The binder covers a patch of β-strands and adjoining loops on the plasmid replication protein RepB from Gammaproteobacteria. The strands present a mix of greasy side chains (phenylalanine, valine, isoleucine) and polar ones, bordered by the target's N-terminus and a glycine-rich turn.

Target sequence: MSGVVFHQVKEGEFRRLAETRTMTKLIAQESKLHPNKFHLVGIDSGKGIAYAIRHGRTSDLRVWRLDILVNQVRDMGFENIEVQLINKTHA

Starting nanobody (VHH): QLQLVESGGGLVQAGGSMRLSCAASYNIEYLLVGWHRQAPGKQRELVAKIFFKGTDKADSVKGRFTISRDNTKNTVYLQMNSLKVEDTAVYYCAATLFLTKESYWGQGTQVTVSS

Computed backbone of the complex, before any changes:
């Protein structure tokens, strides 16, 4: 099953995809493993492709504090971002 | 906490049609939502998934099942046509955060296709 695609790319490639508007939507998704830090997700809305930024050669995804992430989003030419918080148990 | 409630299951004759609904407690437009099924004695399998405007389906249901979403109702649908006895299963809705990999599951709805 391959119609909904997720890619882990290096930051430079992510920036190129964002700057060319291949991605039309950016999302900051809260990290489960890194408190108060977020992954950056880019969405090609027409094709249903999601992108995230990985470290170097590993499959580890990069995280940032939200204030730092916002500056990067602005640098890529976007004026808004959706923030998705993880759902923590209340017990 | 995200809650998912499936509905629309029941008994249907082979060749018939049925629509399942997965109602979410809040907006799920930017989550990966999938329909899964588990037949007796078999492992649960992904049937169809939707993320934003992208969809995909298992080969066994291509041409017969369609997944769609109504964001104003926070609901994902599975339209099942040309049903076969082998489609008999409990159908589950699941929503997944891509990067966190946490999945939220509904309770399931039974679909029984008789010949």
């Amino acid at each position: 099953m391959s119609g909904v695609v997720f890619h882990q790319v290096k930051e430079g490639e992510f920036r190129r995809l964002a700057e060319t508007r291949t991605m039309t939507k950016l999302i900051a998704q809260e990290s489960k493993l890194h408190p108060n830090k977020f992954h950056l997700v880019g969405i090609d809305s027409g094709k249903g492709i999601a992108y995230a930024i990985r470290h170097g050669r590993t499959s580890d995804l990069r995280v940032w504090r939200l204030d730092i992430l916002v500056n990067q989003v602005r640098d890529m030419g976007f004026e808004n971002i959706e923030v998705q918080l993880i759902n923590k148990t209340h017990a | 906490q995200l809650q998912l409630v499936e509905s629309g299951g029941g008994l249907v004759q082979a060749g018939g049609s049925m629509r399942l609904s997965c109602a979410a407690s809040y907006n799920i437009e930017y989550l990966l939502v999938g329909w899964h099924r588990q037949a007796p004695g078999k492992q649960r399998e992904l049937v169809a998934k939707i993320f934003f405007k992208g969809t995909d389906k298992a080969d066994s249901v291509k041409g017969r099942f369609t997944i769609s979403r109504d964001n104003t109702k926070n609901t994902v649908y599975l339209q099942m046509n040309s049903l076969k006895v082998e489609d008999t299963a409990v159908y589950y809705c699941a929503a997944t955060l891509f990067l966190t990999k946490e999945s939220y599951w509904g309770q399931g709805t039974q679909v029984t296709v008789s010949s």

Every structure and binding outcome here is computed, and none is measured. Residues are numbered sequentially along each chain, not by an antibody scheme. Each variant mutates the current lead, the best binder so far, beginning with the starting design, which the model cannot place reliably on RepB.

## Variant 1: p.Phe51Met

Methionine replaces Phe51 in CDR2, whose contacts cannot be assigned in the starting design. The binder with p.Phe51Met is predicted to roughly match the current lead, which stays. Its placement remains uncertain, so there is no structural explanation to offer.

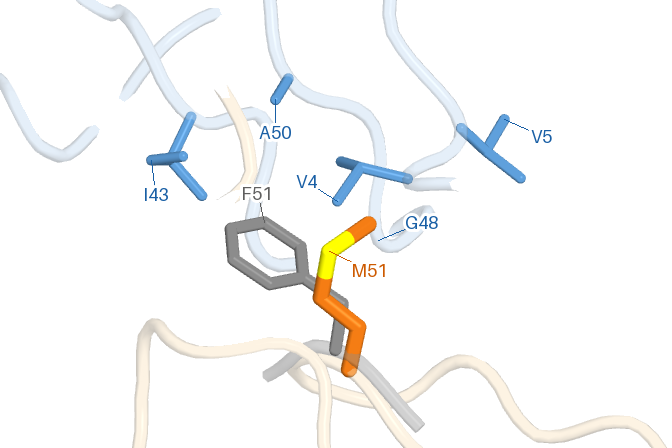
The binder's p.Phe51Met, old side chain gray and new orange, with target residues including Val5, Ile43 and Ala50 in blue. Each close-up shows one of several predicted models, with close polar atoms joined by dashes; the text goes by what most predictions agree on, which may be fewer bonds.

## Variant 2: p.Phe51His

The same phenylalanine becomes histidine. Upon p.Phe51His, the complex is predicted to form less readily, and the mutation is dropped. No dependable pose emerges, so a penalty for the more polar ring is only a guess.

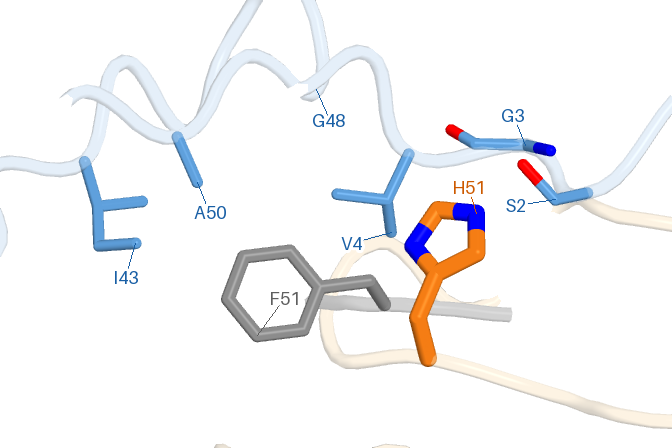
The p.Phe51His site with target Val4, Ile43, Gly48 and Ala50.

## Variant 3: p.Phe98Ile

In CDR3, Phe98, also without assignable contacts, becomes isoleucine. Our calculations indicate that p.Phe98Ile strongly favors complex formation, and this becomes the current lead. The binder now settles into a defined pose, with Ile98 against target Phe6. A smaller, branched hydrophobe probably fits here more easily than a ring.

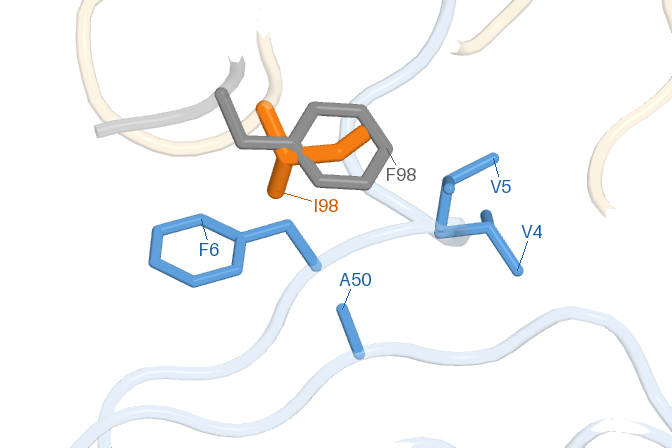
The p.Phe98Ile site with target Val4, Val5, Phe6 and Ala50.

## Variant 4: p.Leu97His

Next door, Leu97 only grazes target Gln29. Engineered into the current lead, p.Leu97His tightens predicted binding and is carried forward. His97 both rests against Gln29 and hydrogen-bonds to it. The likely advantage is that an imidazole gives the glutamine a polar partner, which leucine cannot.

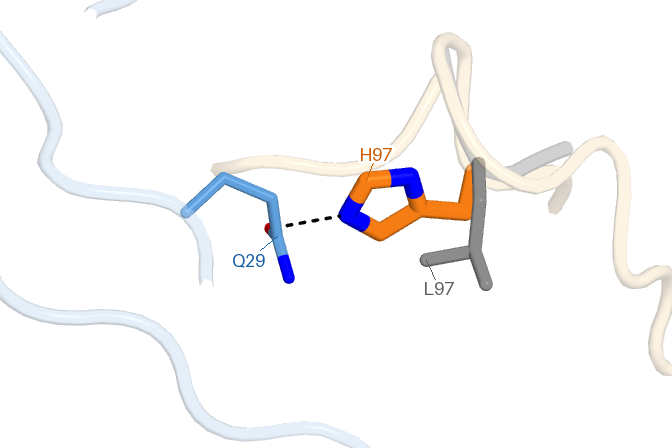
The p.Leu97His site with target Gln29.

## Variant 5: p.Leu32His/p.Phe52Val

Leu32 in CDR1 brushes target Val5, while Phe52 in CDR2 lies against target Lys25, Ile43 and Ser45. For p.Leu32His/p.Phe52Val, the model expects binding to fall sharply, and the pair is discarded. The binder no longer docks reliably. Either lost aromatic packing or new polarity beside a valine could be responsible.

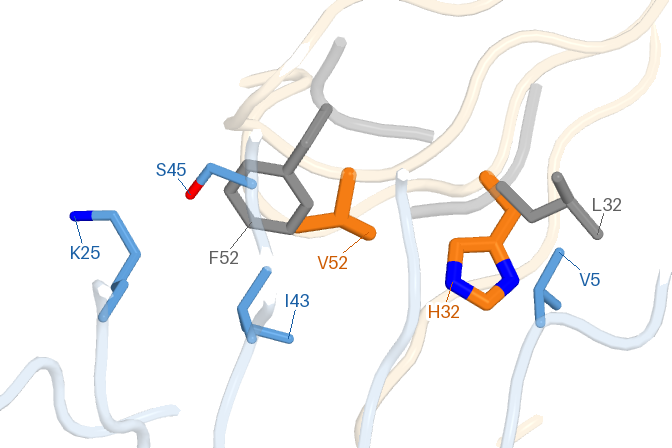
The p.Leu32His/p.Phe52Val variant laid onto the earlier design's pose, with target Val5, Lys25, Ile43 and Ser45.

## Variant 6: p.Gly54Glu

Gly54 in CDR2 skims the target's turn from Ser45 to Gly48. The binder with p.Gly54Glu is predicted to underperform the current lead by a wide margin and is set aside. It has no trustworthy pose. Although target Lys47 offers an opposite charge nearby, there is probably too little room for a glutamate and its surrounding water.

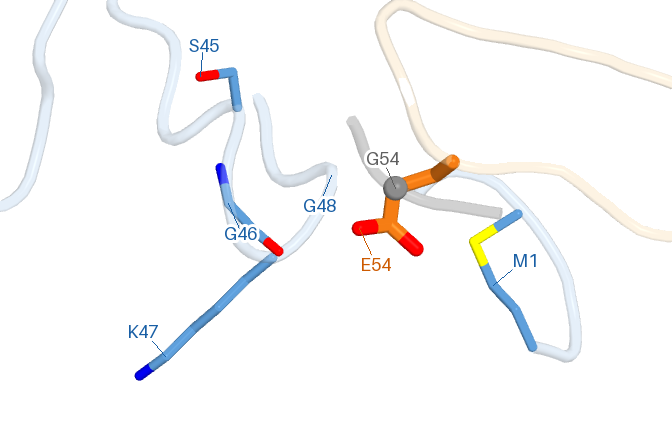
The p.Gly54Glu site with target Met1 and Ser45 through Gly48.

## Variant 7: p.Ile98Lys/p.Glu102Tyr

Both positions are in CDR3, where Ile98 leans on target Phe6 and Glu102 has no consistent partner. Upon p.Ile98Lys/p.Glu102Tyr, the modelled complex forms far less readily, so neither is kept. The pose becomes uncertain. A charge at a hydrophobic contact is a plausible cause, but its effect cannot be separated from that of replacing the glutamate.

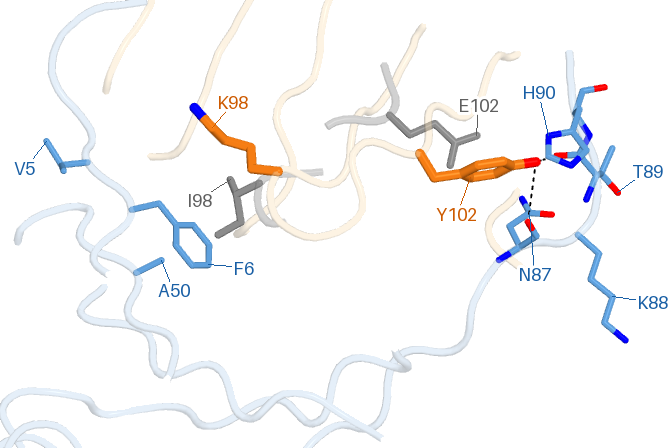
The p.Ile98Lys/p.Glu102Tyr sites with target Val5, Phe6, Ala50 and Asn87 through His90.

## Variant 8: p.Lys53Glu

Lys53 in CDR2 sits against target Ser45 and Gly46, making a backbone-to-backbone hydrogen bond with Ser45. Our calculations indicate that p.Lys53Glu is about neutral toward complex formation, and the current lead stands. Glu53 keeps the same contacts. Tolerance of a charge reversal suggests that the main chain does most of the work here.

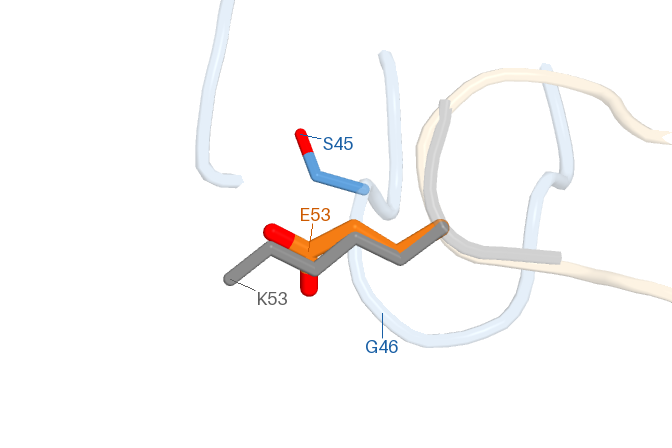
The p.Lys53Glu site with target Ser45 and Gly46.

## Variant 9: p.Asp56Asn

Asp56, further along CDR2, contacts target Met1. Introduced into the current lead, p.Asp56Asn roughly preserves predicted binding and is not adopted. Asn56 has no lasting contact, while the binder's Leu32 now settles onto target Val5. These shifts may offset each other, and the negative charge seems dispensable in this background.

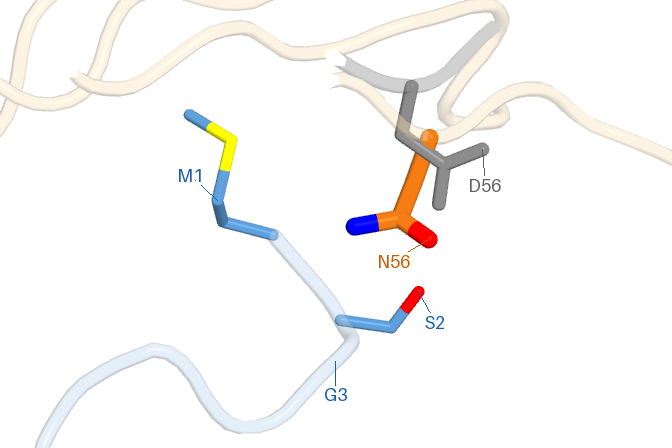
The p.Asp56Asn site with target Met1, Ser2 and Gly3.

## Variant 10: p.Tyr30Leu/p.Leu31Tyr

In CDR1, Tyr30 lies across target Lys25, Ile27, Glu82 and Gln84 and hydrogen-bonds to Glu82; Leu31 has no regular partner. For p.Tyr30Leu/p.Leu31Tyr, the model expects binding to rise, and both mutations join the current lead.

Leu30 packs against target Ile27, Gln29 and Gln84, while Tyr31 makes no stable contact. The binder's Glu29 gains a salt bridge to target Lys25 and a hydrogen bond to Gln84, and its Tyr26 meets target Asn87. In exchange, binder Leu46 leaves target Met1, binder Phe52 leaves Lys25, and binder Lys49 loses its hydrogen bond to the backbone of target Gly3. A smaller residue at position 30 may let Glu29 reach Lys25, although neither mutation is tested alone.

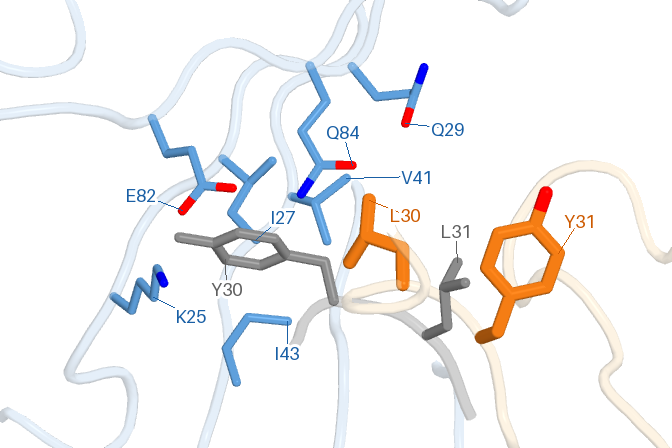
The p.Tyr30Leu/p.Leu31Tyr sites with target Lys25, Ile27, Gln29, Glu82 and Gln84.

## Variant 11: p.Lys49Leu/p.Lys53Tyr

In CDR2, Lys49 now only brushes target Met1, Ser2 and Gly3, while Lys53 still rests on target Ser45 and Gly46 with its backbone bond intact. The binder with p.Lys49Leu/p.Lys53Tyr is predicted to fall far short of the current lead and is dropped. It cannot be placed with confidence. The earlier tolerance of Glu53 casts suspicion on position 49, but a bulky Tyr53 could also be at fault.

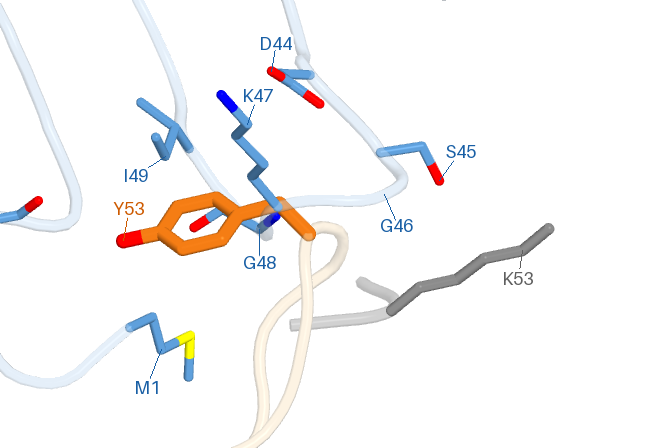
The p.Lys53Tyr site, with the variant laid onto the earlier design's pose, and target Asp44 through Ile49.

## Variant 12: p.Lys49Met

Here Lys49, lightly touching the target's N-terminus, changes alone. Upon p.Lys49Met, the complex is predicted to form much less readily, so lysine stays. Met49 packs against target Ser2, and the binder's Phe51 loses target Val5. Since methionine is similar in length, the charged amine probably matters, though the lysine's faint contacts do not explain so large a loss.

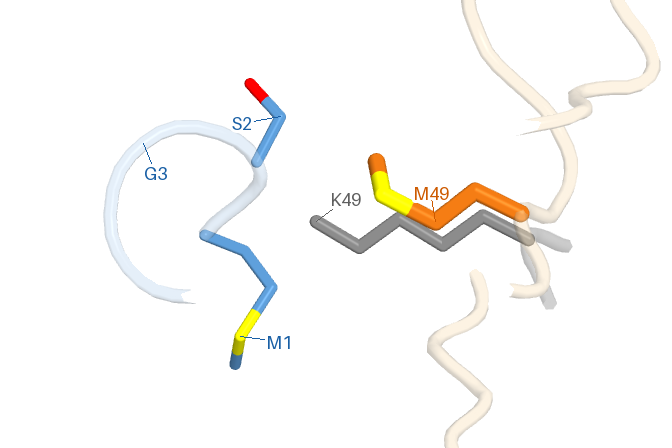
The p.Lys49Met site with target Met1, Ser2 and Gly3.

## Variant 13: p.Gly54Tyr

Gly54 in the current lead grazes target Met1 as well as the Ser45 to Gly48 turn. Our calculations indicate that p.Gly54Tyr disfavors complex formation, and it is not kept. Tyr54 does find packing on target Val5 and Gly48, but this apparently fails to repay the cost of crowding the turn or losing glycine's backbone freedom.

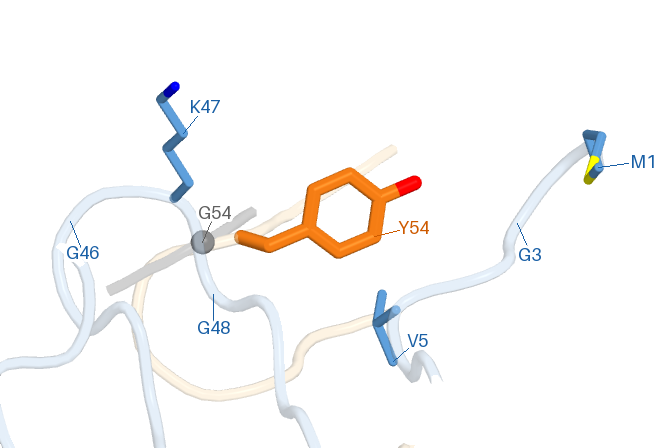
The p.Gly54Tyr site with target Met1, Val5 and Gly46 through Gly48.

## Variant 14: p.Ile98Phe

Ile98 now makes only glancing contact with target Val5, Phe6 and Ala50, and this mutation restores the starting residue. Built into the current lead, p.Ile98Phe greatly loosens predicted binding and is rejected. The ring presses on target Phe6, Val41 and Ala50, but binder Leu30 and Leu99 both lose target Gln29, and binder Phe51 loses target Ile43. It seems to act as a wedge, gaining local contact at the expense of all three CDRs.

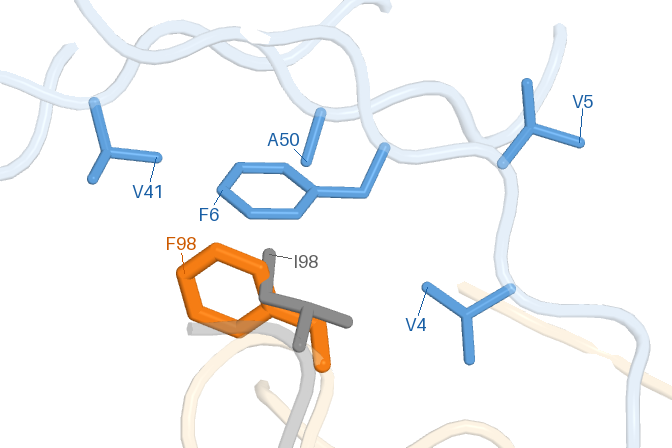
The p.Ile98Phe site with target Val5, Phe6, Val41 and Ala50.

## Variant 15: p.Lys101Val

Lys101 in CDR3 just reaches target Phe6. For p.Lys101Val, the model expects binding to hold, leaving the current lead unchanged. Val101 makes no persistent contact, which suggests a peripheral position where neither side chain contributes much.

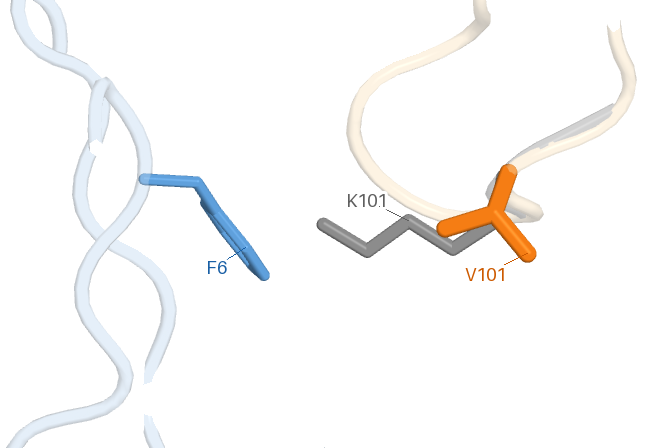
The p.Lys101Val site with target Phe6.

## Variant 16: p.Gly54Leu

Leucine now replaces Gly54 beside target Met1 and the turn. The binder with p.Gly54Leu is predicted to underperform the current lead badly, and glycine is retained. Leu54 merely skims target Ser45, Lys47 and Gly48. It probably pays the price of bulk without the packing that partly compensates tyrosine.

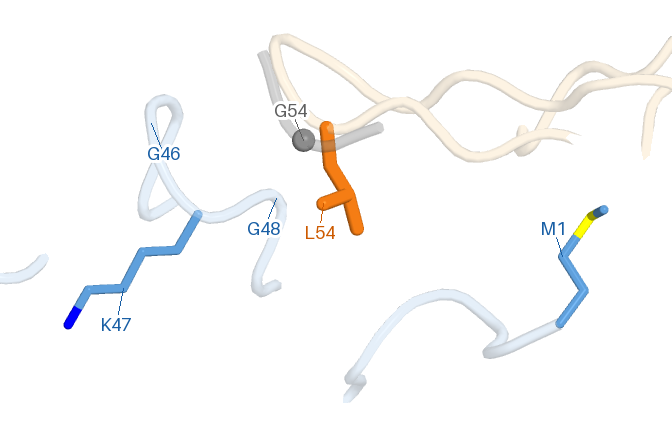
The p.Gly54Leu site with target Met1, Gly46, Lys47 and Gly48.

## Variant 17: p.Phe51Arg

In the current lead, Phe51 nestles among target Val5, Ile43, Gly48, Ile49 and Ala50. Upon p.Phe51Arg, the modelled complex forms far less readily, and the mutation is discarded. No reliable pose remains. This nonpolar patch probably cannot compensate for burying a charge, a reading consistent with methionine being tolerated and histidine disfavored in the starting design.

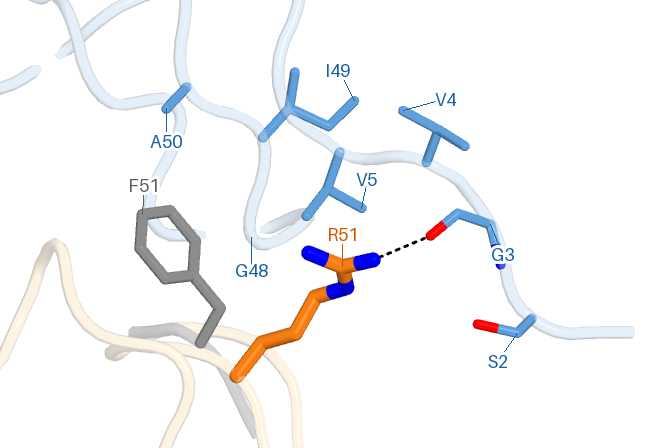
The p.Phe51Arg site with target Val5, Gly48, Ile49 and Ala50.

## Variant 18: p.Phe52Tyr/p.Gly54Tyr

Phe52 rests on target Ile43 and Ser45, and Gly54 lightly touches target Met1 and the turn. Our calculations indicate that p.Phe52Tyr/p.Gly54Tyr is roughly neutral toward complex formation, so the current lead stays.

Tyr52 keeps the phenylalanine's partners, and Tyr54 lies on target Val4, Val5 and Gly48. Binder His97 regains its packing and hydrogen bond with target Gln29, and Ile98 its packing with target Phe6. Meanwhile, binder Leu30 loses target Gln84, Phe51 loses target Ile43, and Lys53 loses its backbone bond to target Ser45. Because p.Gly54Tyr alone is unfavorable, Tyr52 appears to offset it, perhaps by helping the binder sit differently.

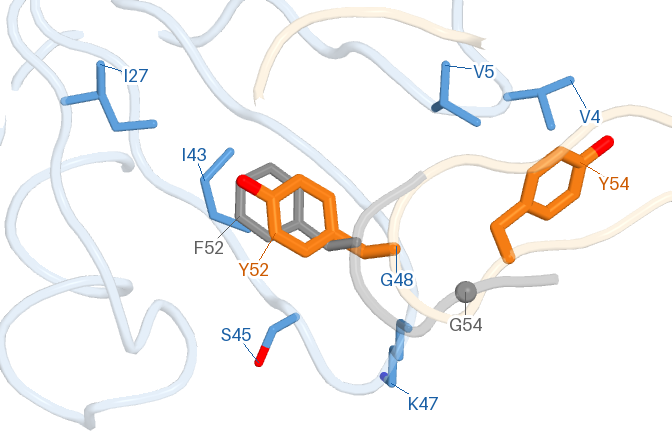
The p.Phe52Tyr/p.Gly54Tyr sites with target Val4, Val5, Ile43, Ser45 and Gly48.

## The overall design

The best design is variant 10, carrying p.Tyr30Leu/p.Leu31Tyr/p.Leu97His/p.Phe98Ile. It is predicted to bind far better than the start, and its interface is modelled with confidence.

Final sequence: QLQLVESGGGLVQAGGSMRLSCAASYNIELYLVGWHRQAPGKQRELVAKIFFKGTDKADSVKGRFTISRDNTKNTVYLQMNSLKVEDTAVYYCAATHILTKESYWGQGTQVTVSS

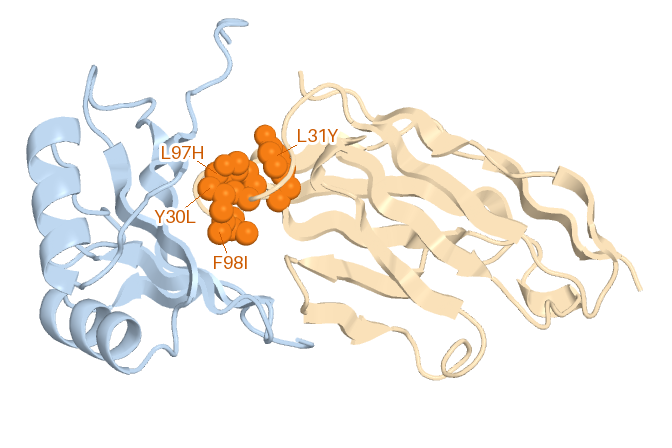
The whole final complex, with the target pale blue, the binder pale orange and side chains that differ from the start as orange spheres.

## What RepB wants from a binder

The predictions favor a hydrophobic center built from side chains of suitable size. In CDR2, Phe51 covers the patch around target Val5, Ile43 and Ala50, and an aromatic residue at 52 lies on target Ile43 and Ser45. In CDR3, Leu99 spans target Phe6, Gln29, His39 and Val41, and position 98 does much better with isoleucine than phenylalanine. In CDR1, Leu32 meets target Val5, while Leu30, favored together with Tyr31, covers target Ile27.

Polar contacts surround this center. Binder Glu29 pairs with target Lys25 and Gln84, despite the like charge of target Glu82 nearby. Binder Glu102 forms a salt bridge with target Lys32, Asp56 hydrogen-bonds to target Ser2, and the backbone at 53 bonds to target Ser45. Histidine is preferred over leucine at 97, although its bond to target Gln29 does not persist in the final model. The single mutations tried at 53, 56 and 101 change little.

The predictions argue against a polar or charged residue at 51, phenylalanine at 98 and a hydrophobic replacement for Lys49. Paired mutations also cast doubt on His32, Val52, Tyr53, Lys98 and Tyr102, without isolating any. Position 54 is best left as glycine, with tyrosine breaking even only alongside Tyr52. On this surface, the predictions give no advantage to extra local packing that comes at the expense of contacts elsewhere.